Side-chain substitutions in a minibinder against a Lysinibacillus bacteriophage minor capsid protein

Target, the minor capsid protein or a domain of it: MMSFFYGVLEHLKGIELLYAPLKFDLLDTSTESMCFRFIPVSPAKKMFDGEIKNVQFQVLTKSKNQDKAYTALCKIRDALELQNEAIQASDFKLIVCECYTEPSFVEKTSASEFIYTALFRAELEVI

Starting minibinder, 88 residues: GFDREDLKLLVRIRRAIIYSRHSPAEEYREEFFELLRALMARRGAKGDPEAVRKLRELRAAFLAFAARRDEESYAVLSRAYFRVRASN

Predicted starting complex, target first:
Amino acid sequence: MMSFFYGVLEHLKGIELLYAPLKFDLLDTSTESMCFRFIPVSPAKKMFDGEIKNVQFQVLTKSKNQDKAYTALCKIRDALELQNEAIQASDFKLIVCECYTEPSFVEKTSASEFIYTALFRAELEVI
Amino acid sequence: GFDREDLKLLVRIRRAIIYSRHSPAEEYREEFFELLRALMARRGAKGDPEAVRKLRELRAAFLAFAARRDEESYAVLSRAYFRVRASN
């Protein structure tokens, strides 16, 4: 559901938590990079005849500065969980977003870049 | 102002309000009151009578919505929630 990605992107950009463009699906080759990726889920149980939709996603951060990648992801996690009222579109309203995997180390690339990830689940009220 | 734990309660209160819009099931009403009680206790302990007053107004708006279950009472409930949120 691409409208949700754009809602997250515009919100995080508006509160200045992105040190690089938030890309869809893939970290690019830039030293400083960030992306949002939907996590595949089993066919979601529909709640209230599909009026509430469940999605899962991850955010990844990459930087040569390890503290920068980690700290940015922690701030993003806090905003997505606690400062998320602006995340909306014409087809949904965000109900809740919860981080179920804390910001954690993924790898150090051959170019000495540090990658962190956090995993989220969200509930959307379909409009 | 509201600390991190207060904000967590507020997010869950909003979730209970939205769920209550889609179902009259008692579990969502019980969730709302449990969370509201917890937040009221926290704000009372911190000496924040304005927050407690707004939370009582939120409680009243929820009861009216539970009884009427129409768009007008839901809109009142939603505005009461955001008045609490804005007081932070």
């Amino acid at each position: 559901m691409m409208s949700f990605f754009y809602g997250v992107l515009e919100h995080l950009k508006g509160i200045e938590l992105l040190y690089a463009p938030l890309k869809f699906d893939l970290l690019d080759t830039s030293t400083e990079s960030m992306c949002f990726r939907f996590i595949p889920v089993s066919p979601a149980k529909k709640m209230f005849d599909g009026e509430i939709k469940n999605v899962q996603f991850q955010v990844l951060t990459k930087s040569k500065n390890q503290d920068k990648a980690y700290t940015a992801l922690c701030k993003i996690r806090d905003a997505l969980e606690l400062q998320n009222e602006a995340i909306q579109a014409s087809d949904f309203k965000l109900i809740v977003c919860e981080c179920y995997t804390e910001p954690s180390f993924v790898e150090k690339t051959s170019a000495s870049e540090f990658i962190y990830t956090a995993l989220f689940r969200a509930e959307l009220e379909v409009i | 102002g509201f600390d991190r734990e207060d904000l967590k309660l507020l997010v869950r209160i909003r979730r209970a309000i939205i769920y209550s819009r889609h179902s009259p099931a008692e579990e969502y009403r019980e969730e709302f009151f449990e969370l509201l009680r917890a937040l009221m206790a926290r704000r009372g302990a911190k000496g924040d009578p304005e927050a407690v007053r707004k939370l009582r107004e939120l409680r009243a708006a929820f009861l009216a919505f539970a009884a009427r279950r129409d768009e007008e009472s839901y809109a009142v409930l939603s505005r009461a929630y955001f008045r609490v949120r804005a007081s932070n």

The site combines nonpolar and acidic surfaces. The binder's first helix runs from target Asp78, Glu81 and Leu82, across the strand bearing target Ile95 and Val96, to target Phe48, Ile52, Glu123 and Glu125. Its fourth helix lies near target Glu85. All structures and effects described here are predictions from modelling, and none has been checked in the laboratory.

Each variant is compared with the template, the best design up to that point. Target residues are labelled as such; all others belong to the binder.

The first variant carries Arg4His and His22Phe, and its predicted binding is reduced. Position 4 keeps its contact with target Leu82 but loses salt bridges to target Asp78 and Glu81. Phe22 reaches target Met47 and Ile52, yet cannot make histidine's hydrogen bonds to target Glu51 and Glu125. The added nonpolar contact seems not to repay the lost polar pairings.

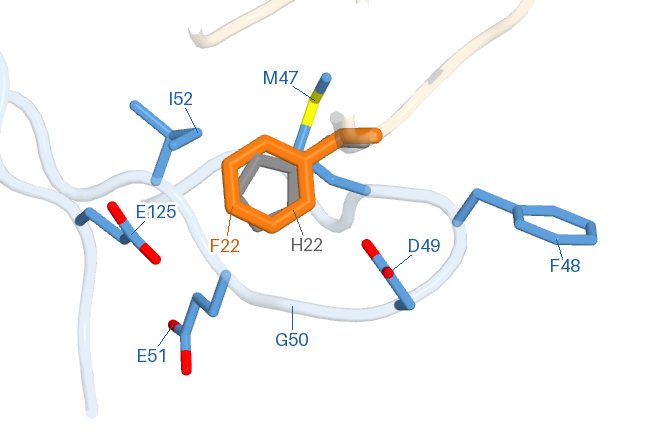
His22Phe near target Phe48, Glu51, Ile52 and Glu125, with the old side chain gray, the new one orange and target residues blue. Dashes in these pictures mark polar contacts in a single prediction; the text follows the consensus of the predictions, so the two can differ.

Arg4Tyr, Arg15Tyr, His22Pro and Tyr28Leu together greatly reduce predicted binding, and no reliable binding arrangement emerges. In the template, Arg15 lies across target Ile95 and Val96 and pairs with target Glu123, while Tyr28 touches target Phe48. Removing positive charges and putting proline in a helix could both contribute.

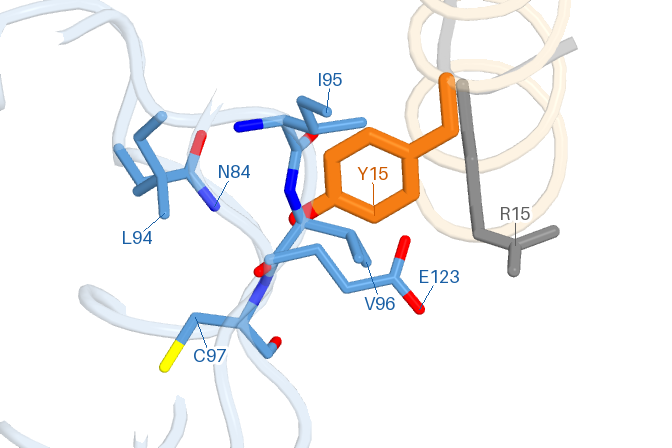
Arg15Tyr, overlaid on the template's pose, near target Ile95, Val96 and Glu123.

With Arg4Val and Arg85Val, predicted binding is sharply reduced and the binder's placement becomes uncertain. Valine can reproduce neither the salt bridges of Arg4 nor the bonds from Arg85, in the fourth helix, to target Glu85 and the backbone of target Leu82. Its branched side chain may also weaken both helices.

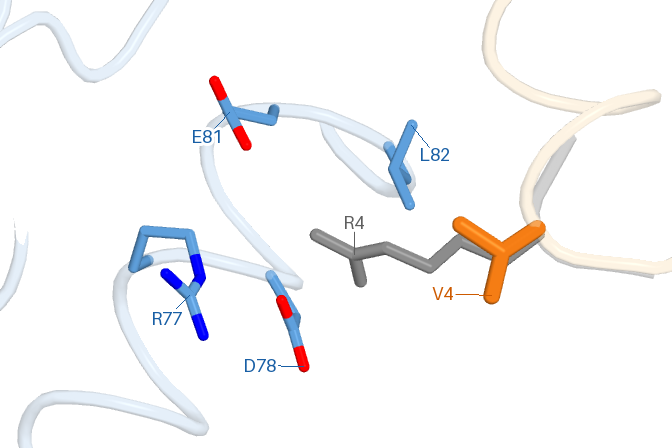
Arg4Val, overlaid on the template's pose, near target Asp78, Glu81 and Leu82.

Val11Tyr, Tyr81Ala, Phe82Leu and Arg85Phe leave predicted binding essentially unchanged. Tyr11 rests against target Leu82, as valine does. The fourth helix gives up most of its contact with target Glu85, while new interactions appear elsewhere, including a salt bridge from Arg12 to target Glu98. The fourth-helix contacts therefore look replaceable, though the template stays as it is.

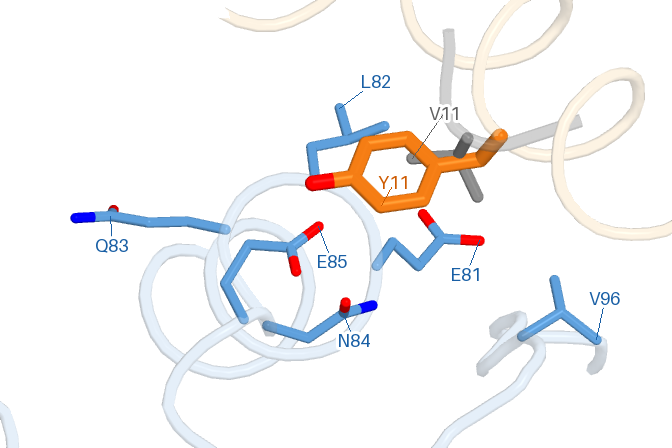
Val11Tyr near target Glu81, Leu82 and Val96.

Predicted binding is improved by Val11Asn with Leu58Val. In the first helix, Asn11 exchanges a nonpolar contact with target Leu82 for a hydrogen bond to the backbone of target Glu81, and Arg12 pairs with target Glu98. Position 58, in the third helix, has no lasting target contact. The amide is the likelier cause, although it is not tested alone. This variant becomes the template.

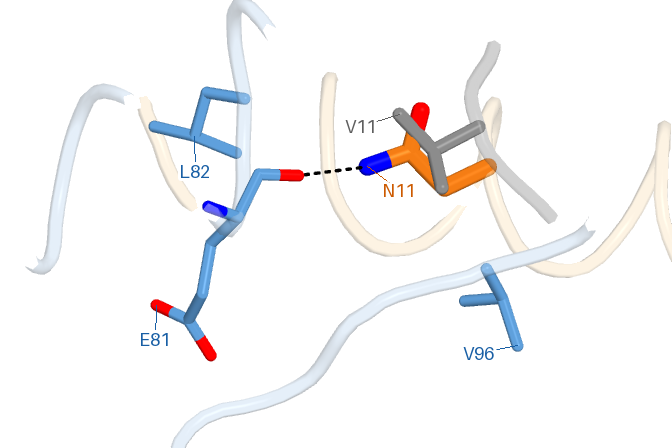
Val11Asn near target Glu81, Leu82 and Val96.

Combining Arg21Lys, Phe62Tyr, Ser78Met and Phe82Ala improves predicted binding. Lys21 just reaches target Glu125, position 82 loses a faint contact with target Glu85, and positions 62 and 78 stay off the interface. Arg15 and Tyr19 regain contact with target Val96 and Ile95, respectively. The substituted residues' own contacts explain little, so the effect may be indirect. All four are carried forward.

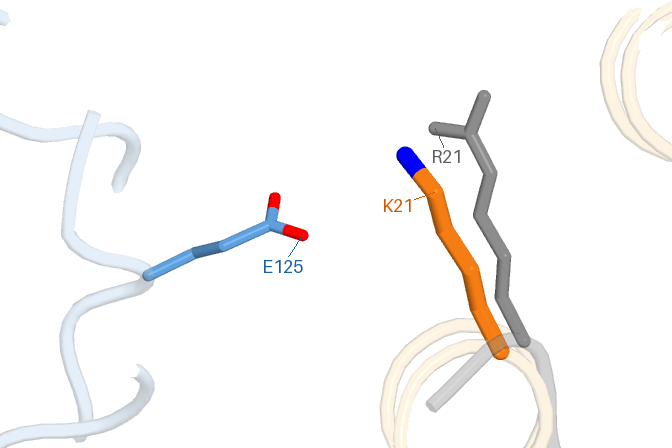
Arg21Lys beside target Glu125.

For Asn11Pro, Arg12Met, Ser20Gln and Ala25Ser, predicted binding is greatly reduced. Pro11 loses the hydrogen bond to the backbone of target Glu81 and probably distorts the helix, while uncharged Met12 cannot form the salt bridge to target Glu98. Positions 20 and 25 make no persistent contact before or after.

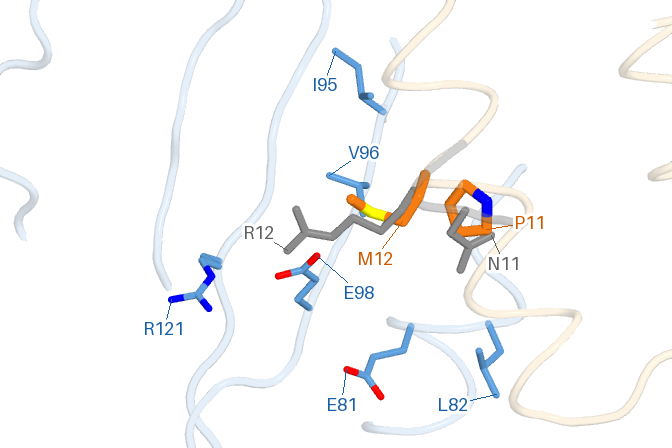
Asn11Pro and Arg12Met near target Glu81, Val96 and Glu98.

Arg12Glu with Tyr19Gln strongly reduces predicted binding, leaving no dependable model of the complex. Glu12 would put a negative charge beside target Glu98. Gln19 lacks the ring that, in the template, sits against target Phe48, Ile52 and Ile95 and holds a hydroxyl toward target Glu123. Either change could be responsible.

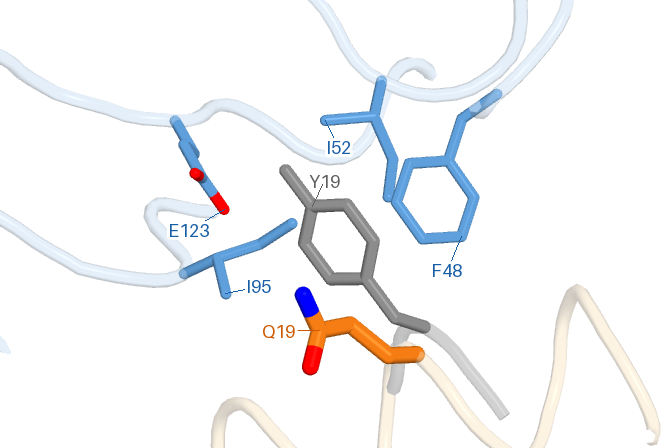
Tyr19Gln near target Phe48, Ile52, Ile95 and Glu123.

Predicted binding is much reduced by Arg4Ile, Arg14Tyr, Tyr19Lys and His22Gly, and the binder finds no well-defined position. These substitutions span the first helix, replacing among others Arg14, which hydrogen-bonds to the backbone of target Leu94 and Ile95. Lysine would bring a charge into the nonpolar patch occupied by Tyr19, and glycine leaves no side chain to meet target Phe48.

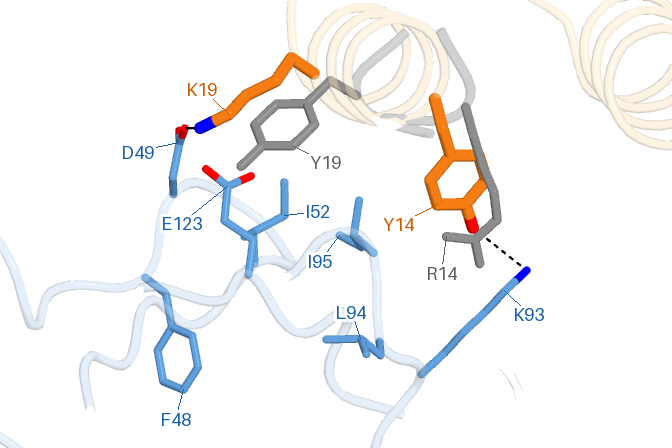
Tyr19Lys and Arg14Tyr near target Phe48, Ile52, Leu94, Ile95 and Glu123.

The pair Arg12Met and Tyr19Arg gives a large reduction in predicted binding. Arg19 forms a salt bridge with target Glu123 but abandons target Phe48, Ile52 and Ile95, and Met12 only grazes target Glu98. A new charge pair apparently cannot make up for the combined loss of aromatic contact and the Arg12 salt bridge.

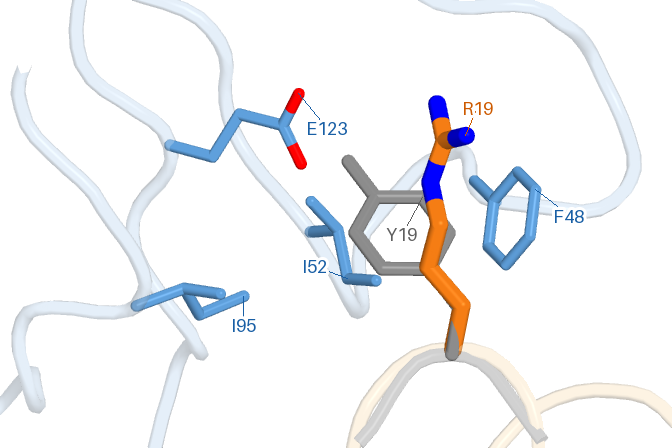
Tyr19Arg near target Phe48, Ile52, Ile95 and Glu123.

With Arg4Ile and Tyr19Phe, predicted binding is reduced. Phe19 preserves the nonpolar contacts and adds target Met47, but has no hydroxyl to bond to target Glu123. Ile4 touches target Leu82 without salt bridges. The drop is smaller than in the preceding variants at position 19, suggesting that the ring matters, although the accompanying substitutions differ.

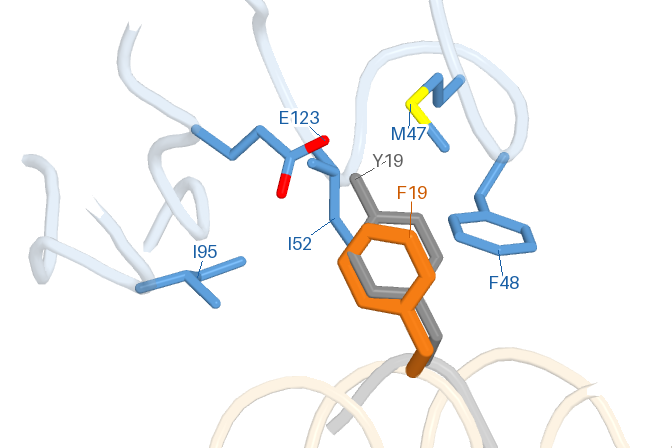
Tyr19Phe near target Met47, Phe48, Ile52, Ile95 and Glu123.

Asn11Gln and Leu77Ala together improve predicted binding. Longer by a methylene group, Gln11 keeps the hydrogen bond to the backbone of target Glu81, adds bonds to target Asn84 and the backbone of target Cys97, and lies against target Val96. Tyr81 also gains a hydrogen bond to target Glu85. Position 77 stays off the interface, so glutamine's reach is the more plausible explanation. Both substitutions enter the template.

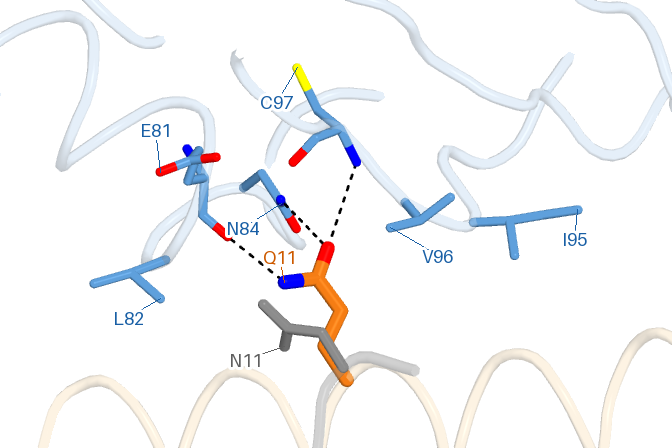
Asn11Gln near target Glu81, Asn84, Val96 and Cys97.

Predicted binding is severely reduced with Arg15Glu and Arg85Asp, for which no trustworthy complex is obtained. Both reverse a charge facing an acidic surface. Glu15 would probably repel target Glu123, and Asp85 cannot donate arginine's hydrogen bond to the backbone of target Leu82.

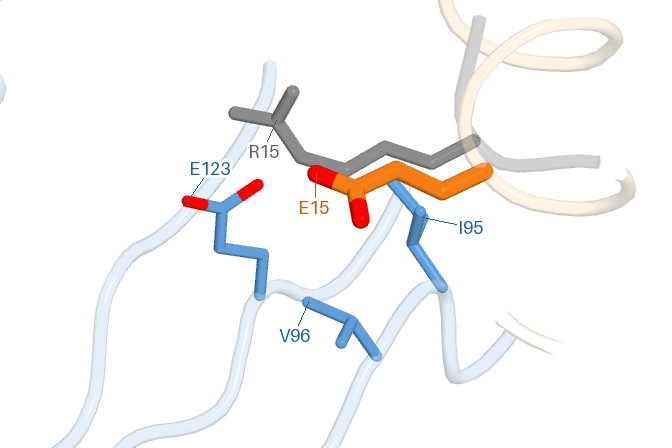
Arg15Glu near target Ile95, Val96 and Glu123.

Arg4Tyr with Arg15Glu greatly reduces predicted binding. Tyr4 touches target Leu82 and hydrogen-bonds to target Glu81 in place of the salt bridges. Glu15 still covers target Ile95 and Val96 but now sits beside the like charge of target Glu123, and Arg12 loses target Glu98. Nonpolar contact at position 15 appears insufficient by itself.

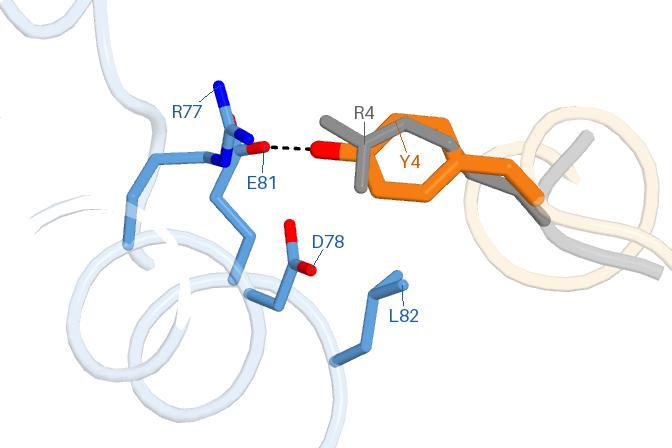
Arg4Tyr near target Arg77, Asp78, Glu81 and Leu82.

A variant bearing Ile18Thr and Tyr19Met has much reduced predicted binding. The smaller Thr18 keeps target Ile95 but loses target Glu125. Met19 retains only target Ile52, giving up target Phe48 and Ile95 and the hydrogen bond to target Glu123. A flexible nonpolar chain seems a poor stand-in for the ring, though threonine may share the cost.

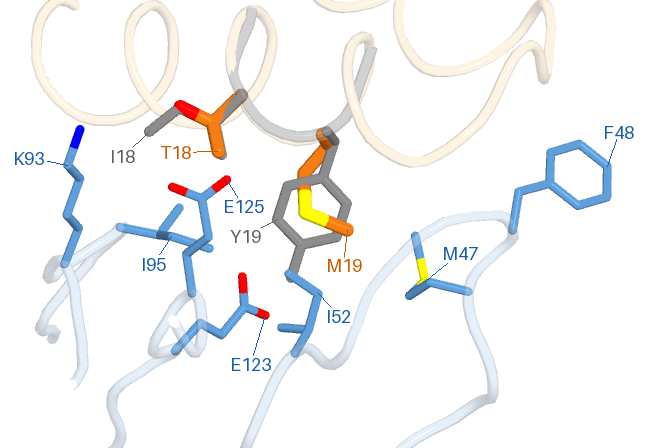
Tyr19Met and Ile18Thr near target Phe48, Ile52, Ile95, Glu123 and Glu125.

Arg4Thr, Arg14Lys, Arg15Lys and Ile18Thr reduce predicted binding by a wide margin. Yet Lys14 keeps the backbone hydrogen bonds, Lys15 still pairs with target Glu123, and Thr18 keeps its neighbors. The losses include the Arg4 salt bridges, the contact of position 15 with target Val96, and the Arg12 pairing with target Glu98. These only partly explain so large a drop; arginine's broader end group and isoleucine's nonpolar bulk may also matter.

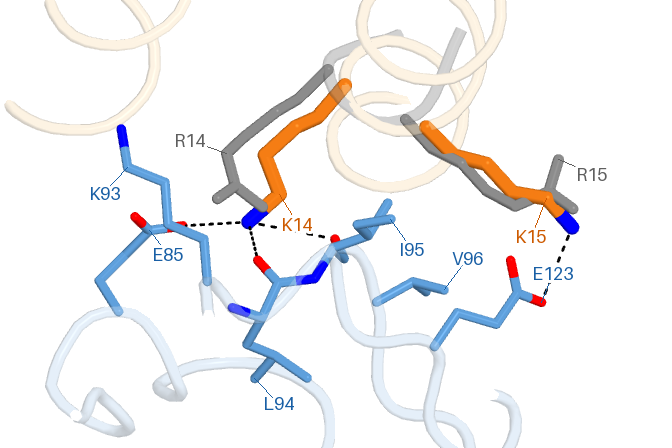
Arg14Lys and Arg15Lys near target Glu85, Leu94, Ile95, Val96 and Glu123.

Predicted binding is about the same with Arg4Asn and Tyr28Phe, and the template is retained. Phe28, in the second helix, meets target Phe48 as tyrosine does. Asn4 touches target Leu82, now joined by Lys8, but loses the salt bridges, along with arginine's unfavorable proximity to target Arg77. Those bridges thus appear dispensable here, which shifts suspicion in earlier variants toward the substitutions accompanying those at position 4.

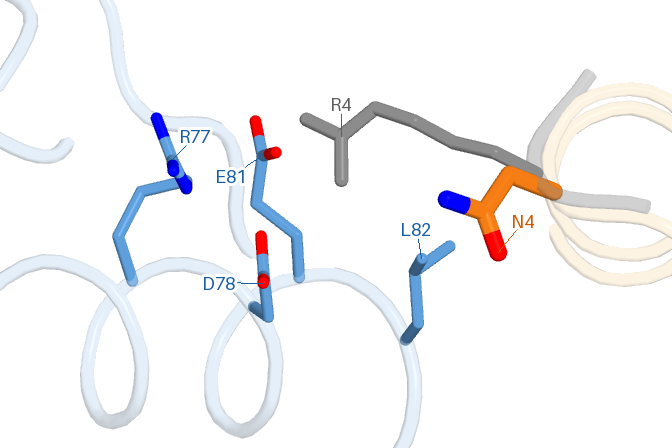
Arg4Asn near target Arg77, Asp78, Glu81 and Leu82.

Arg15His with Tyr74Gln sharply reduces predicted binding and yields no convincing placement. In the template, Tyr74 only brushes target Lys93 and Glu125, whereas Arg15 spans target Ile95 and Val96 to reach target Glu123. Histidine, shorter and mostly uncharged, is the likelier problem, although Tyr74 could also support the fold.

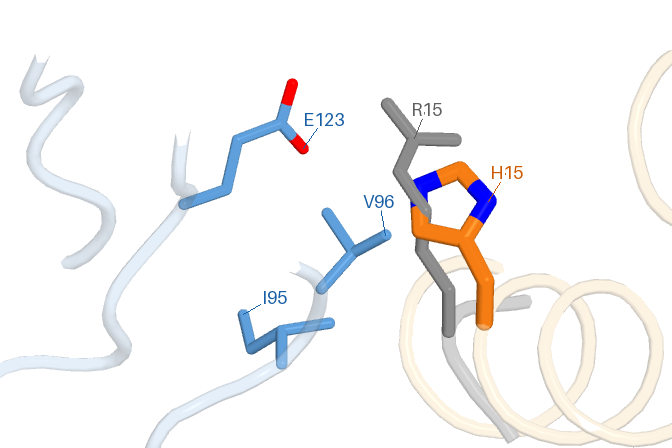
Arg15His near target Ile95, Val96 and Glu123.

With Gln11Ile, Ile18Lys, His22Phe and Ser23Val, predicted binding is greatly reduced. Ile11 forfeits all of glutamine's hydrogen bonds, Phe22 loses the bond to target Glu125, and Val23, in the loop, makes only marginal contact with target Phe48. Lys18 gains a hydrogen bond to the backbone of target Leu94, but this seems too little to offset the other changes.

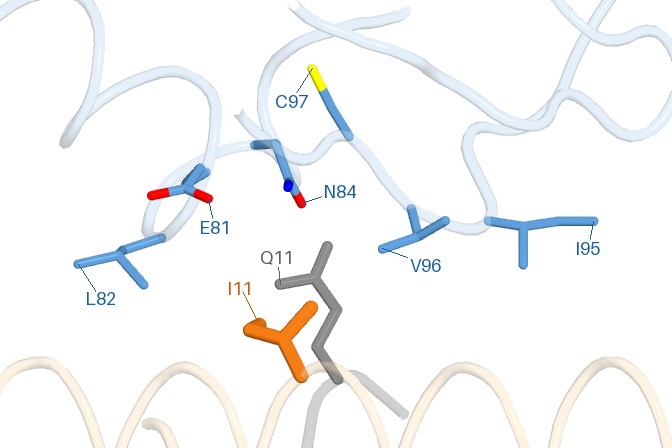
Gln11Ile near target Glu81, Asn84, Val96 and Cys97.

The best design overall is the template established by Asn11Gln and Leu77Ala. Relative to the start it carries Val11Gln, Arg21Lys, Leu58Val, Phe62Tyr, Leu77Ala, Ser78Met and Phe82Ala. Its predicted binding is greatly improved, and its interface is modelled with confidence.

Final sequence: GFDREDLKLLQRIRRAIIYSKHSPAEEYREEFFELLRALMARRGAKGDPEAVRKLREVRAAYLAFAARRDEESYAVAMRAYARVRASN

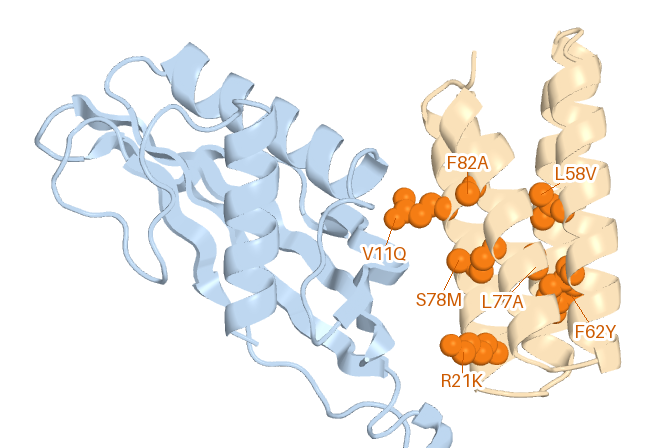
The whole final complex, with the target pale blue, the binder pale orange and side chains that differ from the start as orange spheres.

For this target, the predictions favor a first helix whose side chains combine nonpolar contact with polar bonding. Because substitutions always come in groups, each positional preference is an inference. Position 11 is best served by glutamine, whose amide reaches target Asn84 and the backbone of target Glu81 and Cys97. Position 15 favors arginine, crossing target Ile95 and Val96 to target Glu123, and position 19 favors tyrosine, with its ring against target Phe48, Ile52 and Ile95 and its hydroxyl at target Glu123. Supporting these are Arg12 opposite target Glu98, Arg14 at the backbone of target Leu94 and Ile95, Ile18 against target Ile95, and His22 between target Phe48 and Glu125.

Positions 4 and 28 and the fourth-helix contacts appear more tolerant, though not of every combination. The predictions disfavor acidic residues facing the target's glutamates, proline or glycine in the binding helix, loss of the ring at position 19, and nonpolar replacements that remove the hydrogen bonds at positions 11 and 22.